The target is a histidine kinase from Spirochaetota.

Target sequence: MNSSAQSCVLIVEDEDSIRLTLRDYLKNKGYNVIVASDGVGAIKQLLDNDVALIVSDYRMDTLGGDYWIRFLKEYCRDKRVIITSGFLKPEFPIPFPVLYKPFDYSELERMIAEALRGNGVGQ

Starting binder sequence: SSEKEIERMKKELEELKKMKEEVKTAEEYEETLEEMFEALFEFVSVLIKATDREDRKEIVELIRELLDLMEEIIKEFREFKKKEAQ

The two are predicted to dock like this:
């Protein structure tokens, strides 16, 4: 039978302090949270865990956002995705809901709750 | 069965390891990473289509090996860039 019914949220964020603070905040709210610091680490987490929702920073220094966004589009179709981004206006479209930094953690939590209910923001 | 695809994946992984060993320039680091990402897309596509439990286990292990290789070259590239910035 199913060993867990609780939906897993993967936070992908390269800044240690932001990543750990988001993790702790959401865990305190009762979410099942795992983390990664880049796209490669995120894919390792996806191999090891049944992830329902990915919350990922758009810009990741070592991989370029294009490859990571492409991976999400093509191979994470069964998952919900929320992109976080700095205040820079995007020069190209991001095909997922976007939450701009700095953001209120309660705002992110509301988006996560909506996405896990099956009504993802922007759908 | 996925036996042909698994053998192709193993061969491609060997080729990527050789490319990584020979990288010397920023452009070669970027090119090798691009090749590794394209291989990753292909490997994941094979995993999604595979239905045999033992094949899926083997494919996952090949994906992990590719991901480890990618982590290694990313670390090397960061170090390369630090030296160039001095």
């Amino acid at each position: 039978m199913n060993s867990s019914a609780q939906s897993c949220v993967l936070i992908v964020e390269d800044e240690d302090s932001i990543r750990l603070t988001l993790r702790d905040y959401l865990k305190n709210k009762g979410y099942n949270v795992i983390v990664a610091s880049d796209g490669v680490g995120a894919i390792k987490q996806l191999l090891d865990n049944d992830v329902a929702l990915i919350v990922s920073d758009y810009r990741m220094d070592t991989l370029g956002g294009d490859y990571w966004i492409r991976f999400l589009k093509e191979y994470c179709r069964d998952k919900r995705v929320i992109i976080t981004s700095g205040f820079l206006k995007p020069e190209f479209p991001i095909p997922f809901p976007v939450l701009y930094k700095p953001f209120d953690y309660s705002e992110l939590e509301r988006m996560i709750a909506e996405a896990l209910r099956g009504n993802g923001v922007g759908q | 069965s996925s036996e042909k695809e698994i053998e192709r994946m193993k061969k491609e992984l060997e080729e990527l390891k050789k490319m990584k060993e020979e990288v010397k320039t920023a452009e070669e680091y970027e090119e090798t990473l691009e090749e590794m990402f394209e291989a990753l897309f292909e490997f994941v596509s094979v995993l999604i289509k595979a239905t045999d439990r033992e094949d899926r286990k083997e494919i996952v292990e090949l994906i992990r090996e590719l991901l480890d290789l990618m982590e290694e070259i990313i670390k090397e590239f960061r170090e390369f860039k630090k030296k160039e910035a001095q």

All structures and binding outcomes here are computed predictions, and none has been checked by experiment.

## Design 1: L47I and I74V

What happens when the starting binder takes two conservative mutations, L47I and I74V?

Result: Predicted affinity decreases sharply. Binder position 47 loses a marginal contact with the target's own L47, while the shorter V74 still rests against target T62. These small differences do not explain so large a drop. The starting binder remains the running best.

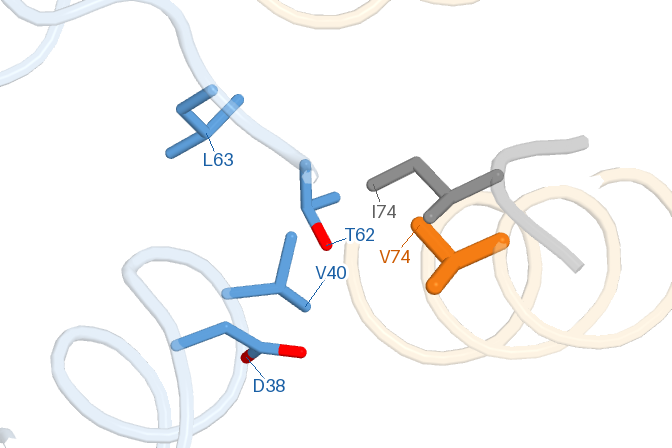
I74V is shown with target D38, V40, T62 and L63, with the old side chain in gray, the new one in orange and target residues in blue. Each close-up shows one of several predicted models, with close polar atoms joined by dashes; the discussion ignores those that don't recur across predictions.

## Design 2: S45D

How does S45D, in the binder's second helix, affect binding?

Result: Predicted affinity increases. Serine simply lies against target Y75, whereas aspartate keeps that contact and adds a hydrogen bond. A carboxylate is a good acceptor for a tyrosine hydroxyl, and this plausibly outweighs a lost contact between binder V44 and target F71. S45D is carried forward in the new running best.

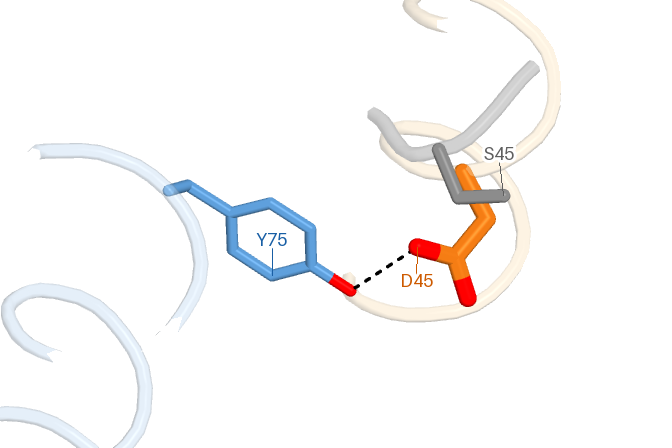
S45D is shown with target Y75.

## Design 3: I74K

What does I74K do in the binder's third helix?

Result: The mutation is predicted to be severely damaging. Isoleucine sits against target T62, but with lysine the binder cannot be placed reliably on the target. Charge may be costly at this partly covered position, though there are no dependable new contacts to examine.

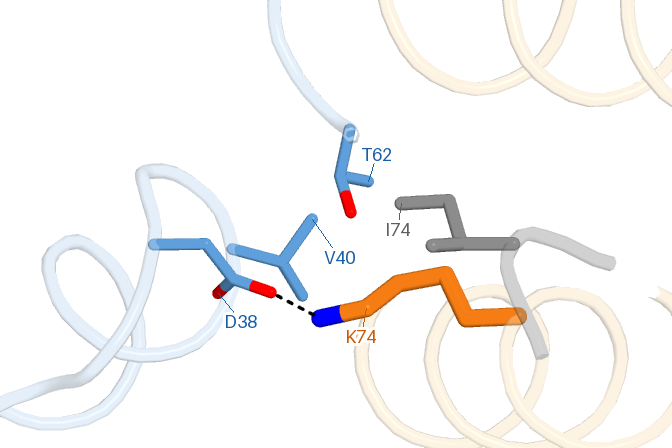
I74K is shown with target D38, V40 and T62.

## Design 4: K17R

Does K17R, in the binder's first helix, make a difference?

Result: Predicted affinity is essentially unchanged. Neither side chain makes a lasting contact with the target, and the positive charge is preserved. The running best keeps K17.

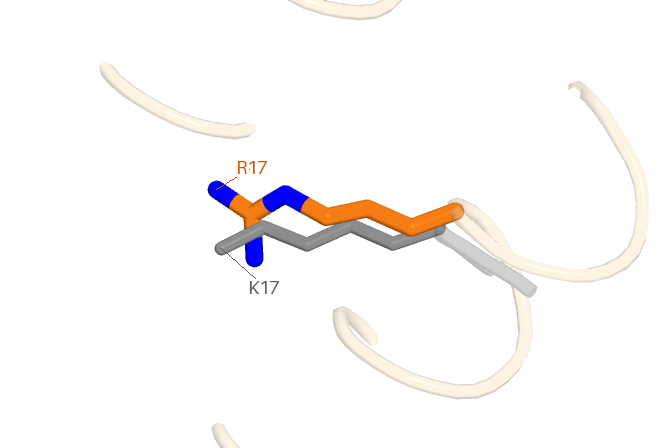
K17R is shown with no target residue near enough to draw.

## Design 5: E38A and I48E

How does the binder fare with E38A and I48E together?

Result: There is a large decrease in predicted affinity. Alanine removes the salt bridge from binder E38 to target R70. The new E48 stays against target Y75 and pairs with target R77, but binder D45 loses its hydrogen bond to Y75. Contacts also shift around target T62 and L63. The new salt bridge apparently cannot make up for the losses, although the two mutations' effects cannot be separated.

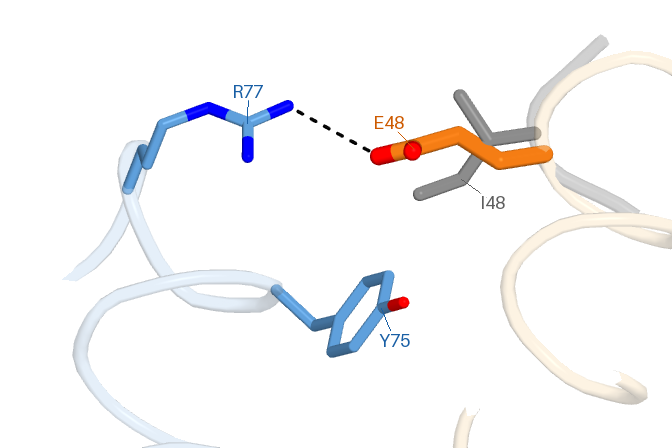
I48E is shown with target Y75 and R77.

## Design 6: E38R and R78M

What follows from combining E38R with R78M?

Result: The pair is predicted to be damaging. Reversing the charge at binder position 38 removes the salt bridge to target R70 and may introduce repulsion. Binder R78 only grazes target D38 and T62, and methionine retains just the faint T62 contact. Binder V44 regains contact with target F71. The lost salt bridge is a plausible cause, but it is not isolated here.

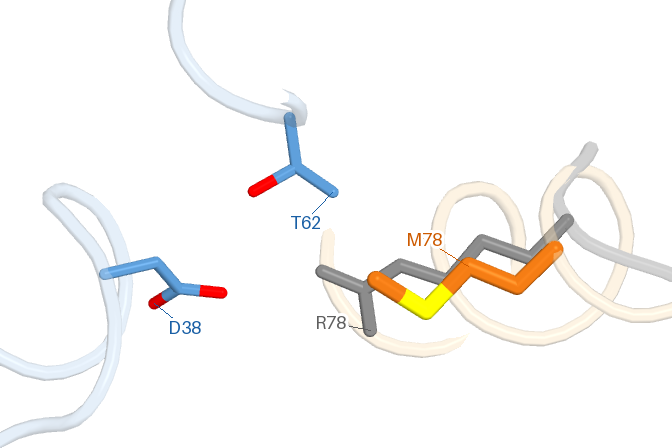
R78M is shown with target D38 and T62.

## Design 7: F37V and V44T

What is the effect of F37V and V44T, both in the binder's second helix?

Result: Predicted affinity decreases steeply. Binder F37 reaches target L63 and Y67, while the smaller valine reaches only Y67. Binder T44 keeps contact with target Y75 and adds F71, but the hydrogen bond from neighboring D45 disappears. Removing a ring and placing a polar group among aromatic residues could both contribute.

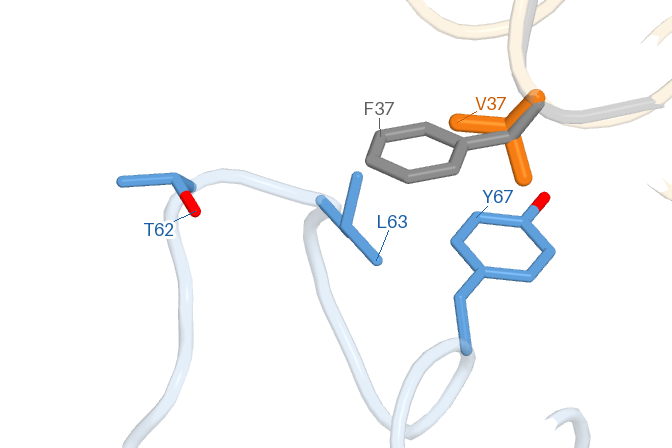
F37V is shown with target T62, L63 and Y67.

## Design 8: D45L

What happens when D45L makes binder position 45 hydrophobic?

Result: This mutation is predicted to be highly damaging. Leucine cannot make aspartate's hydrogen bond to target Y75 and only brushes that residue. Taken with the serine comparison, this suggests that the position favors a hydrogen-bond acceptor with suitable reach over extra nonpolar bulk.

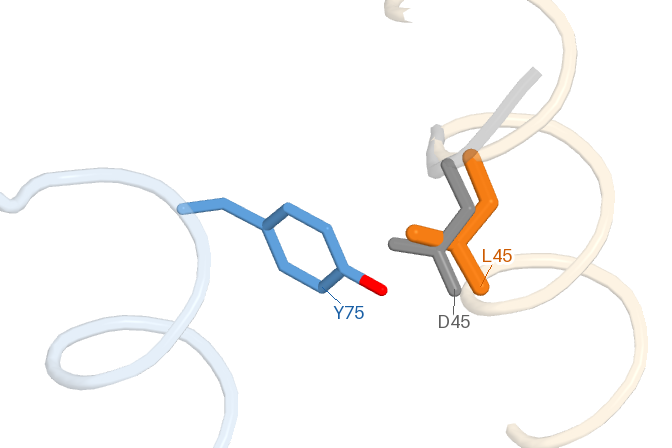
D45L is shown beside target Y75.

## Design 9: V44T and I74K

How do V44T and I74K behave as a pair?

Result: Predicted affinity decreases. Binder T44 touches target F71 as well as Y75, and K74 keeps the contact with target T62 while forming a salt bridge to target D38. The loss is milder than with I74K alone, for reasons the contacts do not settle. Added interactions may fail to repay the cost of taking polar groups out of water.

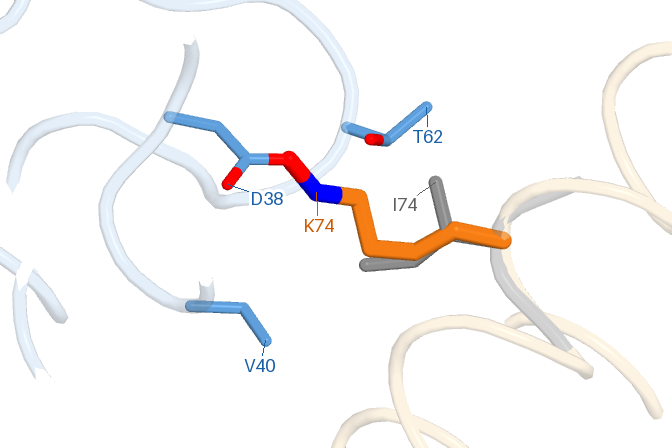
I74K is shown near target D38, V40 and T62.

## Design 10: E34D and E38A

What comes of shortening two binder glutamates with E34D and E38A?

Result: The combination is predicted to be damaging. Position 34 only skims target Y67 with either side chain, whereas A38 gives up the salt bridge to target R70. As in designs 5 and 6, losing that bridge accompanies a poorer prediction, which suggests that it matters, even though each case includes another mutation.

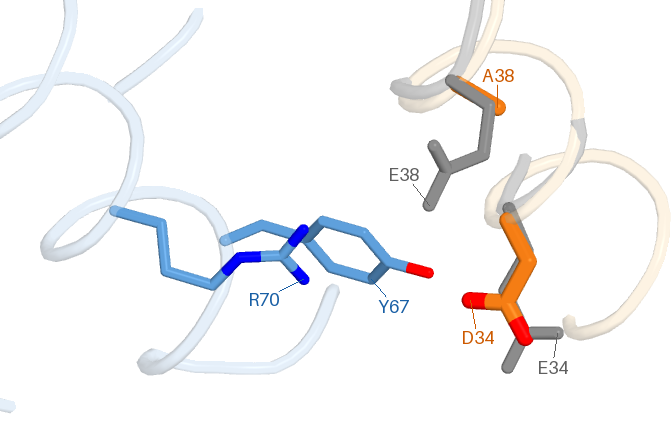
E34D and E38A are shown with target Y67 and R70.

## Design 11: L40F and R78F

How does the interface respond to two new rings, from L40F and R78F?

Result: Predicted affinity decreases greatly. Binder L40 hardly reaches target I43, but F40 presses against both I43 and F71. Binder F78 settles on target T62 and loses arginine's slight contact with target D38. Meanwhile, binder D45 loses both its hydrogen bond and its packing with target Y75. The added bulk may nudge the second helix out of position.

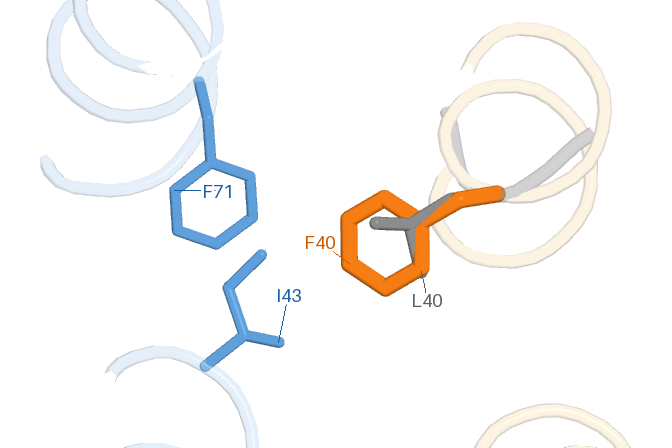
L40F is shown with target I43 and F71.

## Design 12: D68L

What does D68L change in the binder's third helix?

Result: It is predicted to be very damaging. Aspartate forms a salt bridge with target K44, while leucine finds no stable partner. Binder D45 and I74 also lose their packing against target Y75 and T62, respectively, although binder E30 gains contact with target L63. As the only mutation, D68L suggests that this charge pair helps hold the wider interface in place.

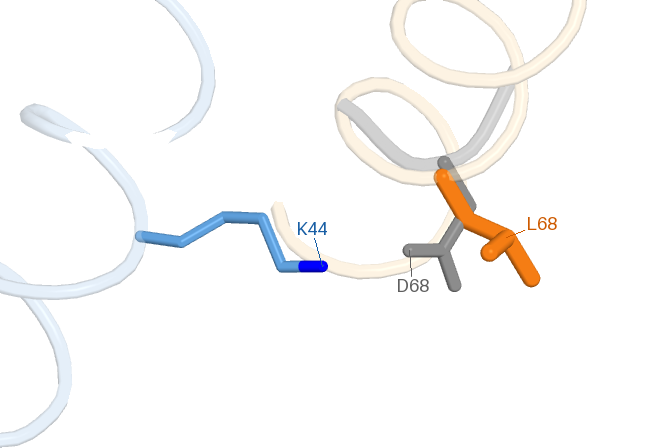
D68L is shown with target K44.

## Design 13: F41Q and V44Y

What if F41Q removes one binder ring while V44Y adds another nearby?

Result: A large decrease in predicted affinity follows. Binder F41 nestles among target Y67, R70, F71 and Y75, with a backbone hydrogen bond to Y75. Glutamine retains only a glancing contact with Y75, and the salt bridge from binder E38 to target R70 also goes. Binder Y44 extends beyond target Y75 to I43 and F71, but apparently cannot stand in for the missing ring.

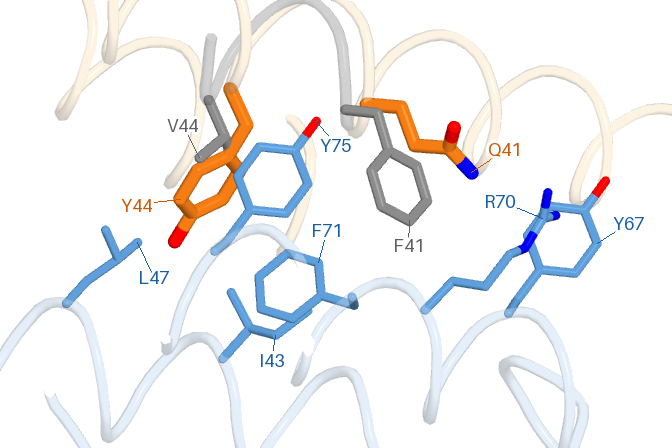
F41Q and V44Y are shown with target I43, L47, Y67, R70, F71 and Y75.

## Design 14: I74Y

How does the binder respond to the larger side chain of I74Y?

Result: The mutation is predicted to be tolerated, with no clear gain. Tyrosine keeps the contact with target T62, extends to D61 and L63, and hydrogen-bonds to the L63 backbone. Binder R78 gains a hydrogen bond to target T62, while binder M70 moves from target V40 to L63. The gains and the rearrangement may cancel out. The running best keeps I74.

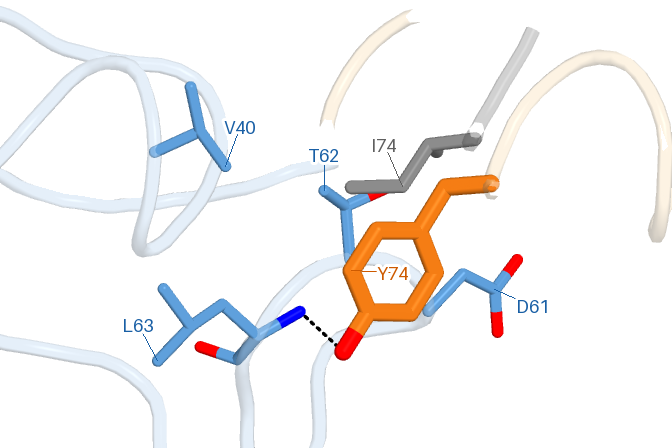
I74Y is shown with target V40, D61, T62 and L63.

## Design 15: V44I and E71I

What happens with two new isoleucines, from V44I and E71I?

Result: Predicted affinity decreases drastically, and no trustworthy bound arrangement emerges. In the running best, binder V44 touches target Y75 and binder E71 forms a salt bridge with target K44. Isoleucine cannot make that bridge, which recalls D68L, but a contribution from V44I cannot be excluded.

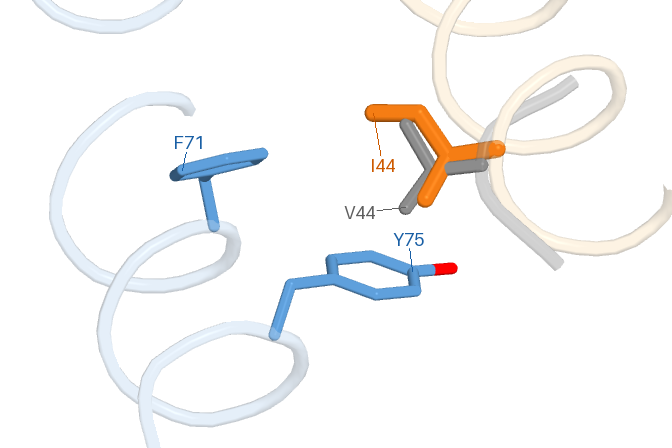
V44I is shown with target F71 and Y75.

## Design 16: F37W and K82A

What is the effect of pairing F37W with K82A?

Result: The pair is predicted to be advantageous. Binder F37 touches target L63 and Y67, whereas tryptophan leaves L63 and spreads across G39, V40, I43, G64, Y67 and W68. Glycines have no side chains, so they plausibly leave room for the broad indole ring. Binder I74 shifts from target T62 to V40, and binder F77 picks up target L63.

Binder position 82 has no lasting target contact before or after, making F37W the likelier cause, though it is not tested alone. Both mutations join S45D in the new running best.

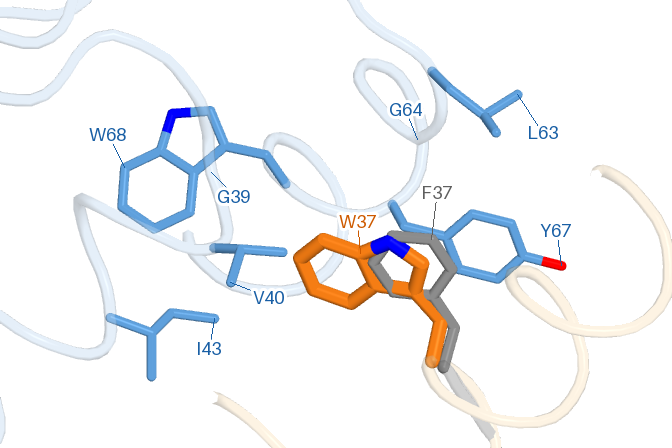
F37W is shown with target G39, V40, I43, L63, G64, Y67 and W68.

## Design 17: L40E and F41R

How does the binder fare when L40E and F41R introduce adjacent charges?

Result: Together they are predicted to be severely damaging, and the binder's placement becomes uncertain. Binder L40 lightly touches target I43, and F41 lies among target Y67, R70, F71 and Y75. Charged replacements probably suit this largely nonpolar patch poorly, and arginine may also repel target R70.

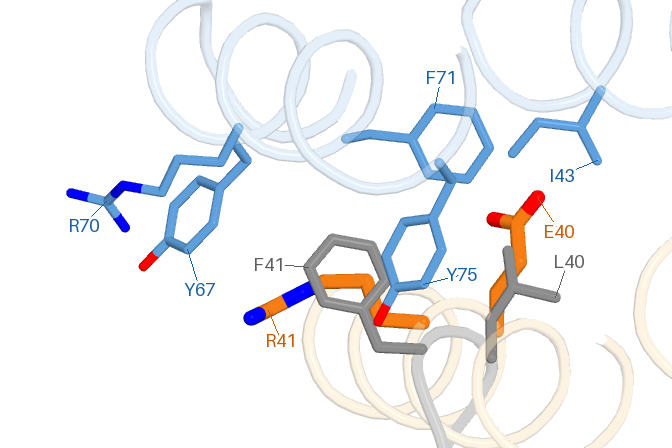
F41R and L40E are shown with target I43, Y67, R70, F71 and Y75.

## Design 18: V44Y

What does V44Y do on its own?

Result: Predicted affinity stays about level. Valine touches target Y75, and tyrosine adds I43 and F71 without evident benefit. This points to F41Q as the main problem in design 13, with the caveat that the binder now also carries W37 and A82. The running best keeps V44.

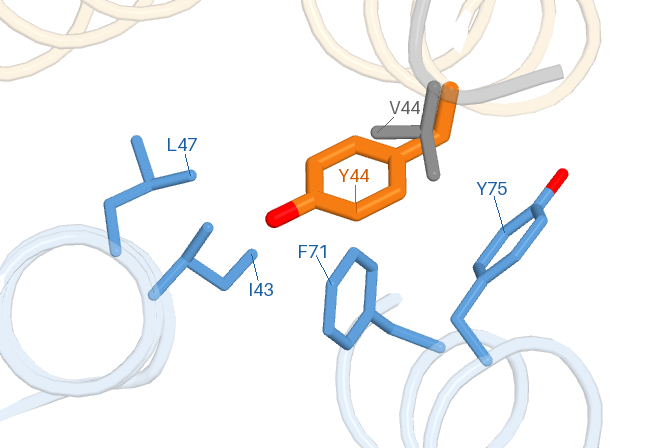
V44Y is shown with target I43, L47, F71 and Y75.

## Design 19: I48R and I63L

What follows from making I48R and I63L together?

Result: The pair is predicted to be tolerated, about matching the running best. Binder R48 preserves isoleucine's contact with target Y75, perhaps through the nonpolar stem of its side chain. At binder position 63, leucine firms up a faint contact with target L47. Neither mutation is carried forward.

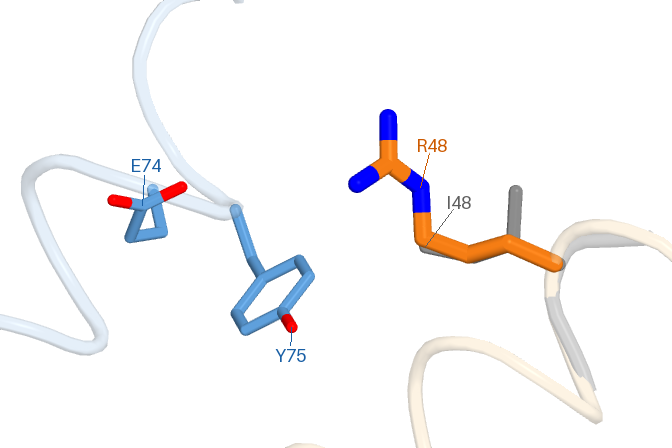
I48R is shown with target E74 and Y75.

## The overall best

Design 16 is the overall best, with higher predicted affinity than the starting binder and a confidently modelled interface. It carries F37W, S45D and K82A.

Final binder sequence: SSEKEIERMKKELEELKKMKEEVKTAEEYEETLEEMWEALFEFVDVLIKATDREDRKEIVELIRELLDLMEEIIKEFREFKAKEAQ

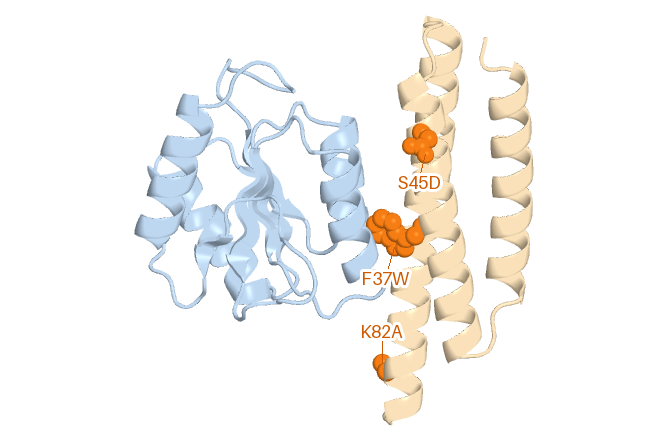
The final complex is shown with the target in pale blue, the binder in pale orange and the side chains changed from the start as orange spheres.

## What this target wants

The predictions favor large aromatic side chains at binder positions 37 and 41. W37 covers the target surface around G39, V40, I43, G64, Y67 and W68, while F41 lies against target Y67, R70, F71 and Y75. From the third helix, binder L67, M70 and I74 add nonpolar packing around target V40.

Around this core, the predictions favor acidic side chains with specific partners. Binder D45 hydrogen-bonds to target Y75, binder E38 pairs with target R70, and binder D68 and E71 pair with target K44. Single mutations support D45 and D68, while the evidence for E38 and E71 comes from paired mutations. Binder R64 and R78 also form modelled salt bridges to target D48 and D38, respectively, though their separate value is untested.

There is some freedom elsewhere in the binder: K17R, V44Y, I74Y and the I48R and I63L pair are all predicted to be tolerated. The predictions argue against shrinking position 37, making position 41 polar or charged, removing the paired acids, or placing lysine at 74. Extra contacts alone do not ensure higher predicted affinity, and the favored designs keep both the aromatic core and its surrounding polar partnerships intact.